# Reading a nanobody's interface with ribosomal protein bL21

The target is large ribosomal subunit protein bL21, and the binder is a nanobody. Every structure and verdict here comes from computation, not from measured binding.

Target: MYAIIKTGGKQIKVEEGQTVYIEKLAAEAGETVTFEDVLFVGGDNVKVGNPTVEGATVTAKVEKQGRAKKITVFRYKPKKNVHKKQGHRQPYTKVTIEKINA

Starting nanobody: DVQLVESGGGLVQAGGSLRVSCAASGRTDSILETGWFRQAPGKEREFVAAIDFSRKILYYADSVKGRFTISRDSAKNTVYLQMNSLKPEDTAVYYCAALVNYSDYTVSHTKRWNYWGQGTQVTVSS

Co-folded model of the target and the binder:
Amino acid sequence: MYAIIKTGGKQIKVEEGQTVYIEKLAAEAGETVTFEDVLFVGGDNVKVGNPTVEGATVTAKVEKQGRAKKITVFRYKPKKNVHKKQGHRQPYTKVTIEKINA
Amino acid sequence: DVQLVESGGGLVQAGGSLRVSCAASGRTDSILETGWFRQAPGKEREFVAAIDFSRKILYYADSVKGRFTISRDSAKNTVYLQMNSLKPEDTAVYYCAALVNYSDYTVSHTKRWNYWGQGTQVTVSS
């Protein structure tokens, strides 16, 4: 059984026990988060949202807050031909999917 | 400006249930999340639960998950905390708080919250 949830403006396919990285949430490690914006439940008993599946939720445990590894970002200034390097690390929240309640 | 008023606190026996309410007034359209915190005597204020109206996410501290349920009545601008299977260690002043800005995604729940209520006492007797 799997679900498609909407979080951070993105649709994410999730299964129970899966670890996923999502757009940063305001939660601490060890907290439980419950997503109510469930668009689809797949598997043996399919449920299609209109726009969400009524009463469906996905529960996850927050494992950690983090940032992706550094990447190099080039910036061009139109009046200068200069390559300017910047370090950037995208914030994320790592969660483990505990239960799909359909 | 946002004003928050808690109600519904009281004395309840261990194993019992209680519902506390947080009524919001003022610029309620600016509220993105409403949360519940609690503070026992001599302890730091700790996070309990929150509801994010925009992203449709519920948050629970590990100590209360499965026992407490946060919900919202948007027509009344009121957020509820249903507390079941209460334990003496749940005894505290319960505060609601409102978040109006996502821009400061720090690990500190308390410092992100812009507006706070005055609190309601919940006492769980053995």

The starting design, our first lead, has no reliably modelled position on the target. Each candidate makes replacements in the current lead. Nanobody numbering runs sequentially along the chain.

## Candidate 1

Nanobody I57 lies in the CDR2 loop and Y105 in CDR3, neither with established contacts. Does I57→L/Y105→D help, hurt or make no difference?

Prediction: It hurts. The placement stays uncertain, so contacts cannot explain why.

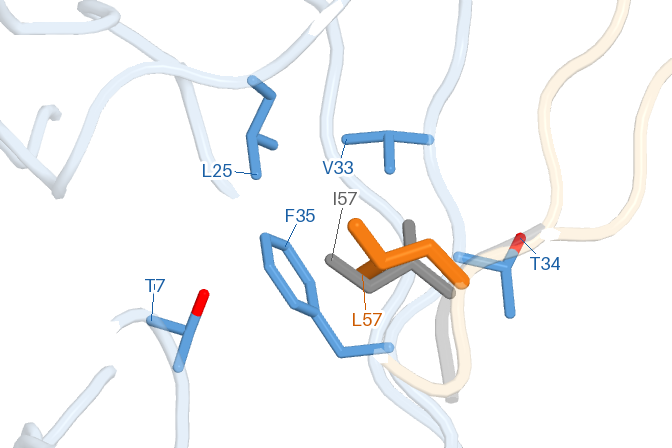
I57→L near target V33 and F35, with the old side chain gray, the new one orange and target residues blue. Dashes in these pictures mark polar contacts in a single prediction; the text goes by what most predictions agree on, which may be fewer bonds.

## Candidate 2

L58, in CDR2, likewise has no known partner. Can L58→Q/Y105→D out-bind the current lead?

Prediction: No, it falls short, still without a settled position. Both candidates so far put a charge at 105, but neither tests it alone.

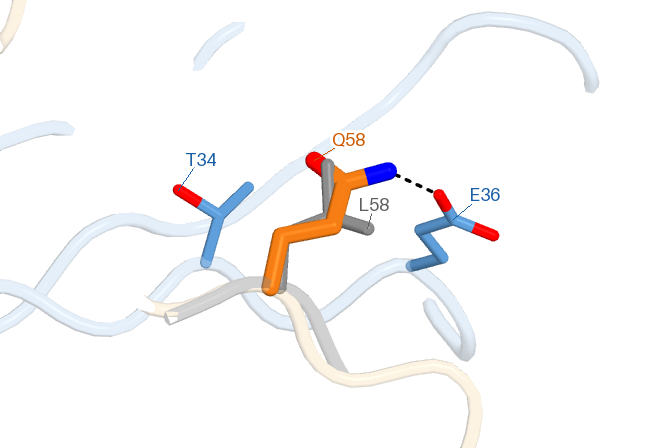
L58→Q with target T34 and E36.

## Candidate 3

S108, in CDR3, has no assigned contacts. Is S108→A worse at binding than the current lead?

Prediction: No, it is better, and becomes the current lead. The model now places the nanobody, with CDR2 along target T34–D37 and CDR3 by target A26–E28. A108 only grazes target E31, too little to explain the gain. Removing the hydroxyl may instead favor a suitable loop shape.

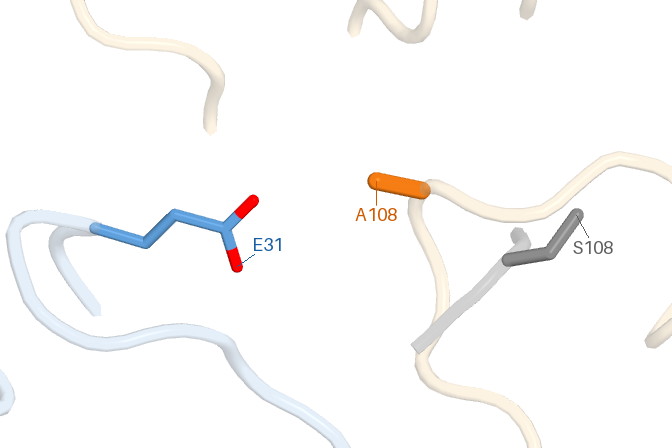
S108→A with target E31.

## Candidate 4

I57 rests against target F35. V107, in CDR3, touches target A26, and their backbones share a hydrogen bond. How does I57→Q/V107→G rate?

Prediction: It hurts badly, and the defined binding position is lost. Glutamine may suit a hydrophobic neighbor poorly, and glycine may loosen CDR3.

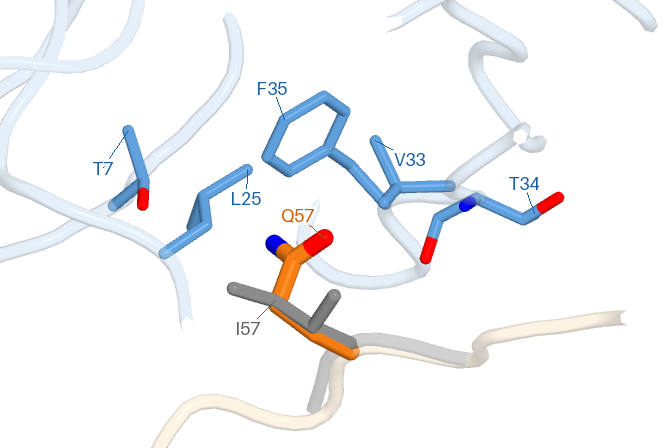
I57→Q with target L25, V33 and F35.

## Candidate 5

L58 lies against target T34 and E36, bonding backbone to backbone with T34. T106, in CDR3, touches target A26 and E28 and hydrogen-bonds to the latter. Can L58→F/T106→N beat the current lead?

Prediction: No, it falls far short, with no dependable placement. The ring may fit poorly, or asparagine may disturb CDR3.

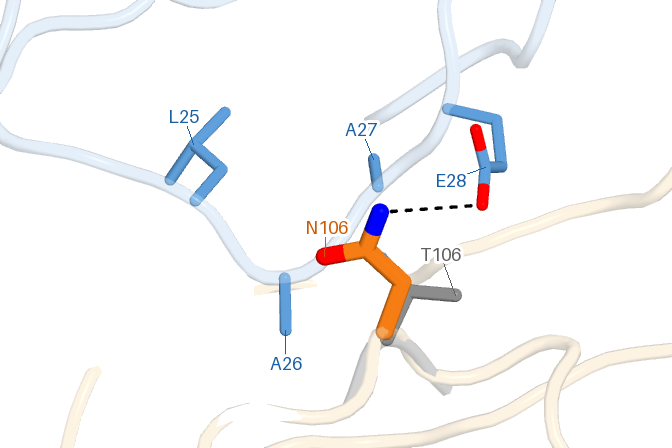
T106→N with target A26, A27 and E28.

## Candidate 6

L58 sits on target T34 and E36, while R112, in CDR3, brushes target A26. Is L58→R/R112→G the weaker binder?

Prediction: Yes, by far, and its position is unresolved. Arginine might be expected to suit target E36, but any attraction seems insufficient to offset losing the leucine and R112 together.

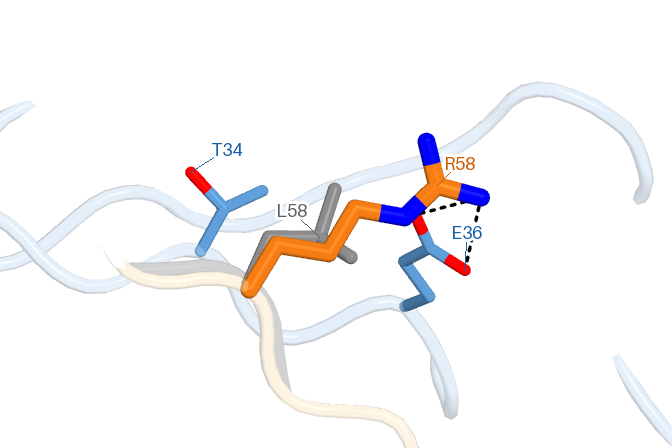
L58→R with target T34 and E36.

## Candidate 7

K56, in CDR2, forms a salt bridge with target D37 and a backbone hydrogen bond with target E36. V107 holds target A26. Is K56→Y/V107→F helpful, harmful or neutral?

Prediction: Very harmful. The model can no longer seat the nanobody. Tyrosine cannot keep the salt bridge, and phenylalanine may crowd the backbone pairing at 107.

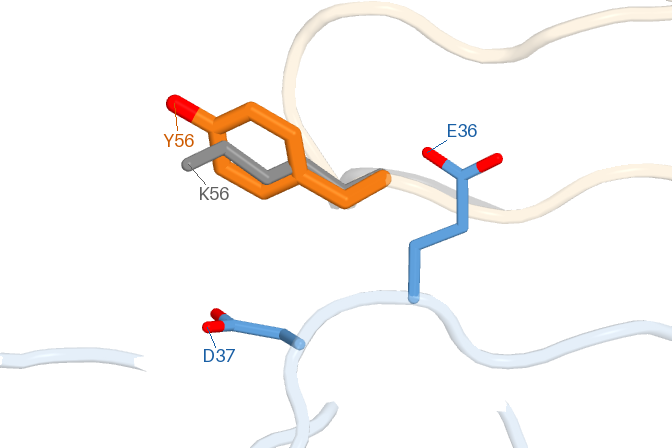
K56→Y with target E36 and D37.

## Candidate 8

Y105 skims target A26, the residue to which V107 is bonded. Can Y105→F/V107→Y outdo the current lead?

Prediction: No, it is far behind and lacks a clear placement. Position 105 loses only a hydroxyl, so suspicion falls on the bulk added at 107, though this is unproven.

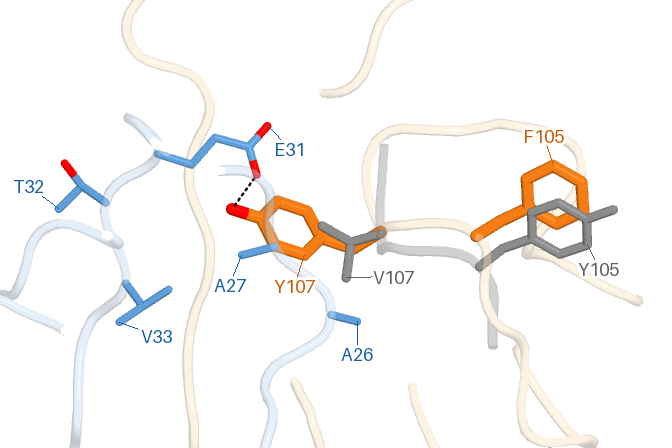
Y105→F/V107→Y with target A26, A27, E31, T32 and V33.

## Candidate 9

I57 and L58 cover target T34, F35 and E36. Does I57→W/L58→A bind less well than the current lead?

Prediction: Yes, much less well, with no trustworthy arrangement. Tryptophan may be too large, while alanine offers little of leucine's contact surface.

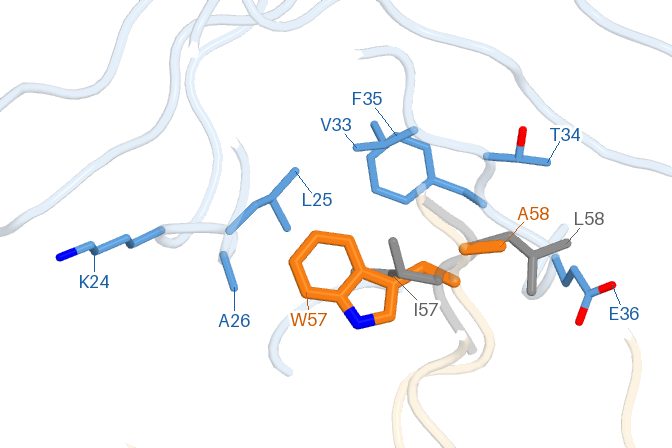
I57→W/L58→A with target L25 and V33–E36.

## Candidate 10

S54, in CDR2, has no persistent partner, while K56 engages target E36 and D37. Does S54→R/K56→R help, hurt or change nothing?

Prediction: It helps, and becomes the current lead. R56 keeps the backbone bond and salt bridge and adds packing against target E36. R54 finds no lasting contact. Meanwhile T106 loses its hydrogen bond to target E28, and V107 its packing on target A26. Broader contact at 56 or extra positive charge near acidic residues may outweigh these losses, but neither replacement is tested alone.

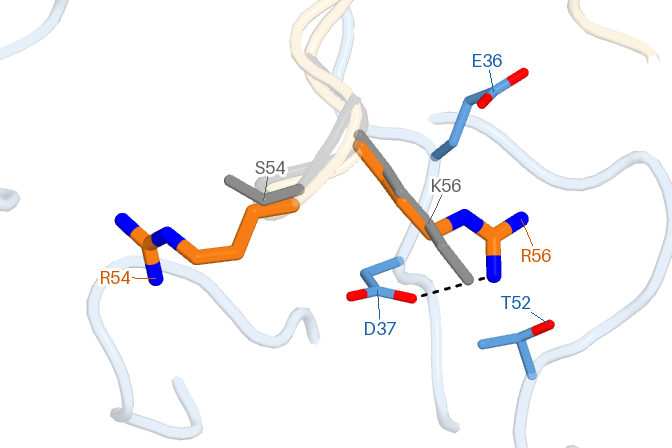
S54→R/K56→R with target E36, D37 and T52.

## Candidate 11

L58 still pairs with the backbone of target T34, and Y105 lightly touches target A26. Can L58→P/Y105→E bind more tightly than the current lead?

Prediction: No, it is far weaker, and its placement becomes uncertain. Proline lacks a backbone NH and tends to disrupt strand pairing. Glutamate also adds negative charge near an acidic surface.

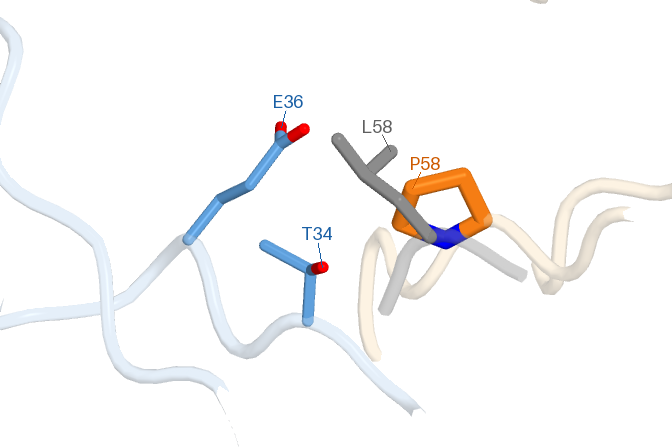
L58→P with target T34 and E36.

## Candidate 12

T106 now nestles against target A26, A27 and E28. Is T106→N worse than the current lead?

Prediction: Yes, worse. N106 gains a hydrogen bond to target E28 and still touches A26, but loses A27. Threonine's compact, branched shape seems worth more here than the added bond.

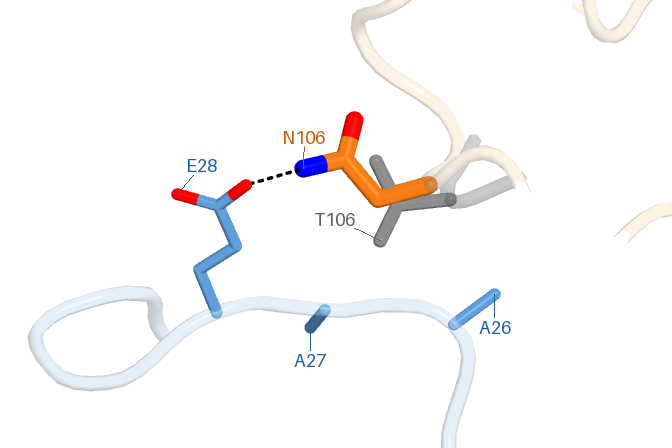
T106→N with target A26, A27 and E28.

## Candidate 13

R56 makes the salt bridge to target D37, and T106 lies along target A26–E28. How does R56→S/T106→D rate?

Prediction: It hurts. S56 keeps the backbone bond but trades the salt bridge for a hydrogen bond. D106 loses threonine's packing and sits near target E28 and E31, so repulsion is a likely contributor. Nanobody R55 shifts its packing from target E23 to L25, and V107 regains packing on target A26, without rescuing the candidate.

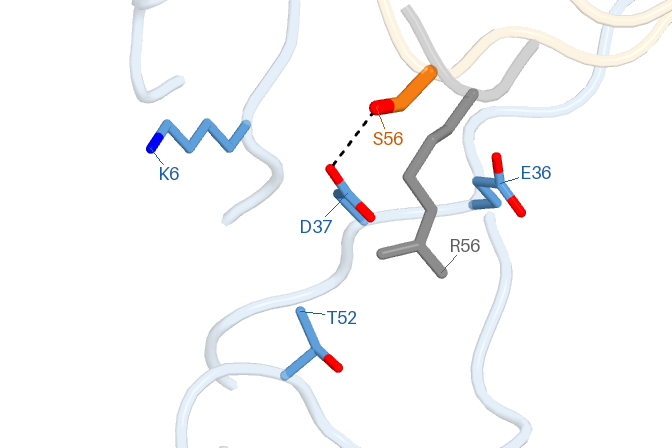
R56→S with target K6, E36 and D37.

## Candidate 14

R55, in CDR2, hydrogen-bonds to target T7 and the backbones of target E23 and K24. R56 pairs with target E36 and D37. Can R55→L/R56→H out-bind the current lead?

Prediction: Yes, by a wide margin, and it becomes the current lead. L55 bonds to target T7 through its backbone. H56 gives up the salt bridge but keeps the backbone bond and packing, adding another hydrogen bond to target E36. I57 gains contact with target V33. Shorter side chains may let CDR2 settle more snugly, though the credit cannot be divided between them.

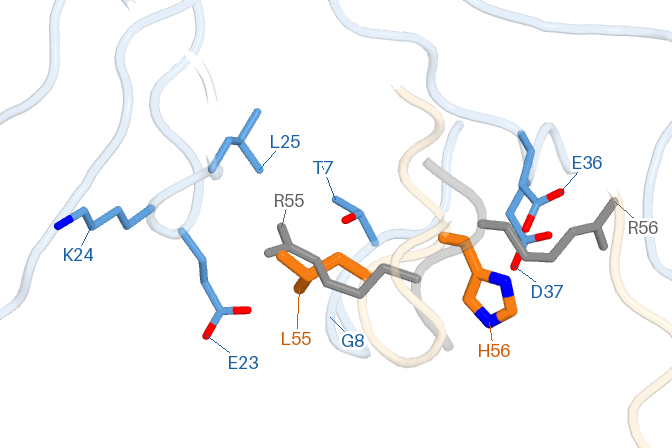
R55→L/R56→H with target T7, E23, K24, E36 and D37.

## Candidate 15

T110 and N114, both in CDR3, have no consistent contact with the target. Does T110→L/N114→D help, hurt or leave binding unchanged?

Prediction: It hurts greatly, and the nanobody loses its defined position. Contacts do not explain this; these residues may support the loop's shape.

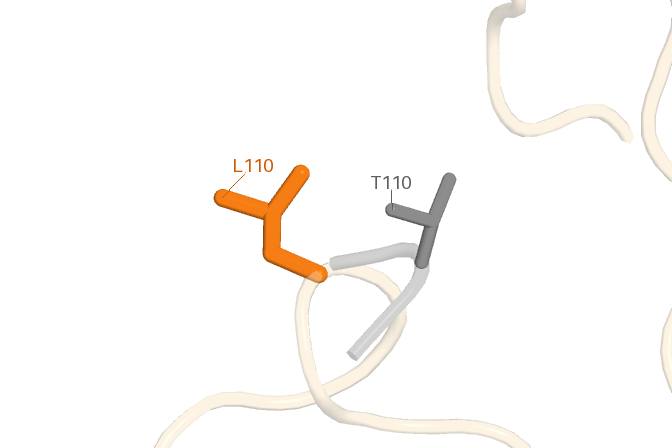
T110→L, with no target residue close enough to draw.

## Candidate 16

L58 remains against target T34 and E36, and R112 just reaches target A26. Is L58→Q/R112→K worse than the current lead?

Prediction: Yes, far worse, with no reliable placement. Lysine preserves the charge at 112, which points toward the loss of leucine, although arginine may have a structural role.

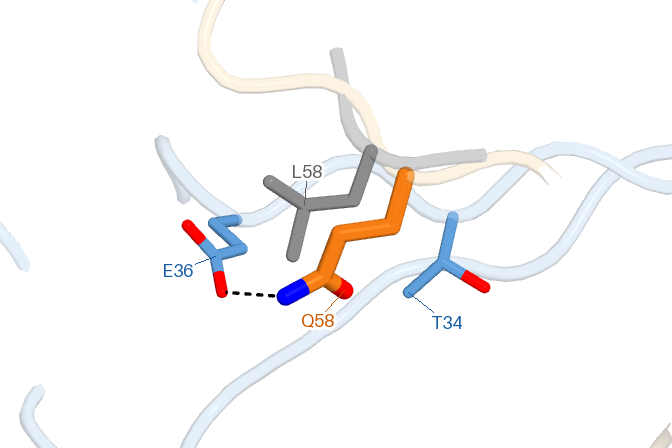
L58→Q with target T34 and E36.

## What this target wants

The best design is candidate 14, carrying S54→R, R55→L, K56→H and S108→A. It is predicted to bind far better than the start, with a confidently modelled interface.

Final nanobody: DVQLVESGGGLVQAGGSLRVSCAASGRTDSILETGWFRQAPGKEREFVAAIDFRLHILYYADSVKGRFTISRDSAKNTVYLQMNSLKPEDTAVYYCAALVNYSDYTVAHTKRWNYWGQGTQVTVSS

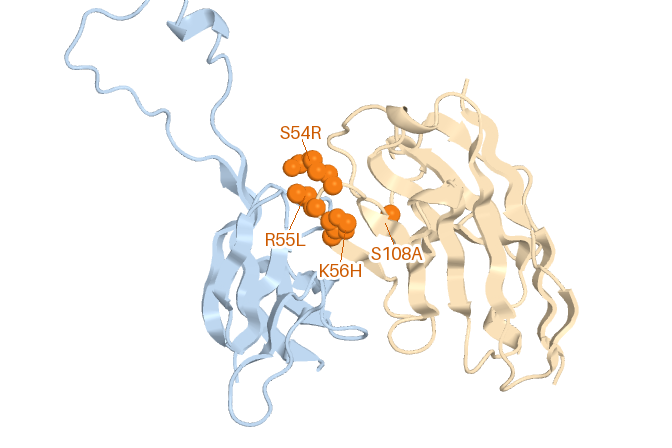
The whole final complex, with the target pale blue, the nanobody pale orange and side chains that differ from the start as orange spheres.

The predictions favor a CDR2 that pairs with the target's backbone, H56 with target E36 and L58 with target T34. Between them, hydrophobic I57 meets target L25, V33 and F35. Leucine at 55 with histidine at 56 is the best combination tried, so a salt bridge to target D37 appears dispensable.

In CDR3, they favor compact side chains: T106 against target A26–E28, V107 bonded to the backbone of target A26, and alanine at 108.

Other contacts complete the final model. Nanobody R54 and D104 form salt bridges with target E23 and K24, respectively. Nanobody Y59 bonds to the backbone of target A26 and lies against A27 and V33, while framework K65 hydrogen-bonds to target T32.

The predictions argue against asparagine at 106, acids at 105 or 106, rings or glycine at 107, and replacing I57, L58 or R112. Apart from T106→N, these warnings rest on paired replacements. Even T110 and N114, with no steady target contact, appear best left alone.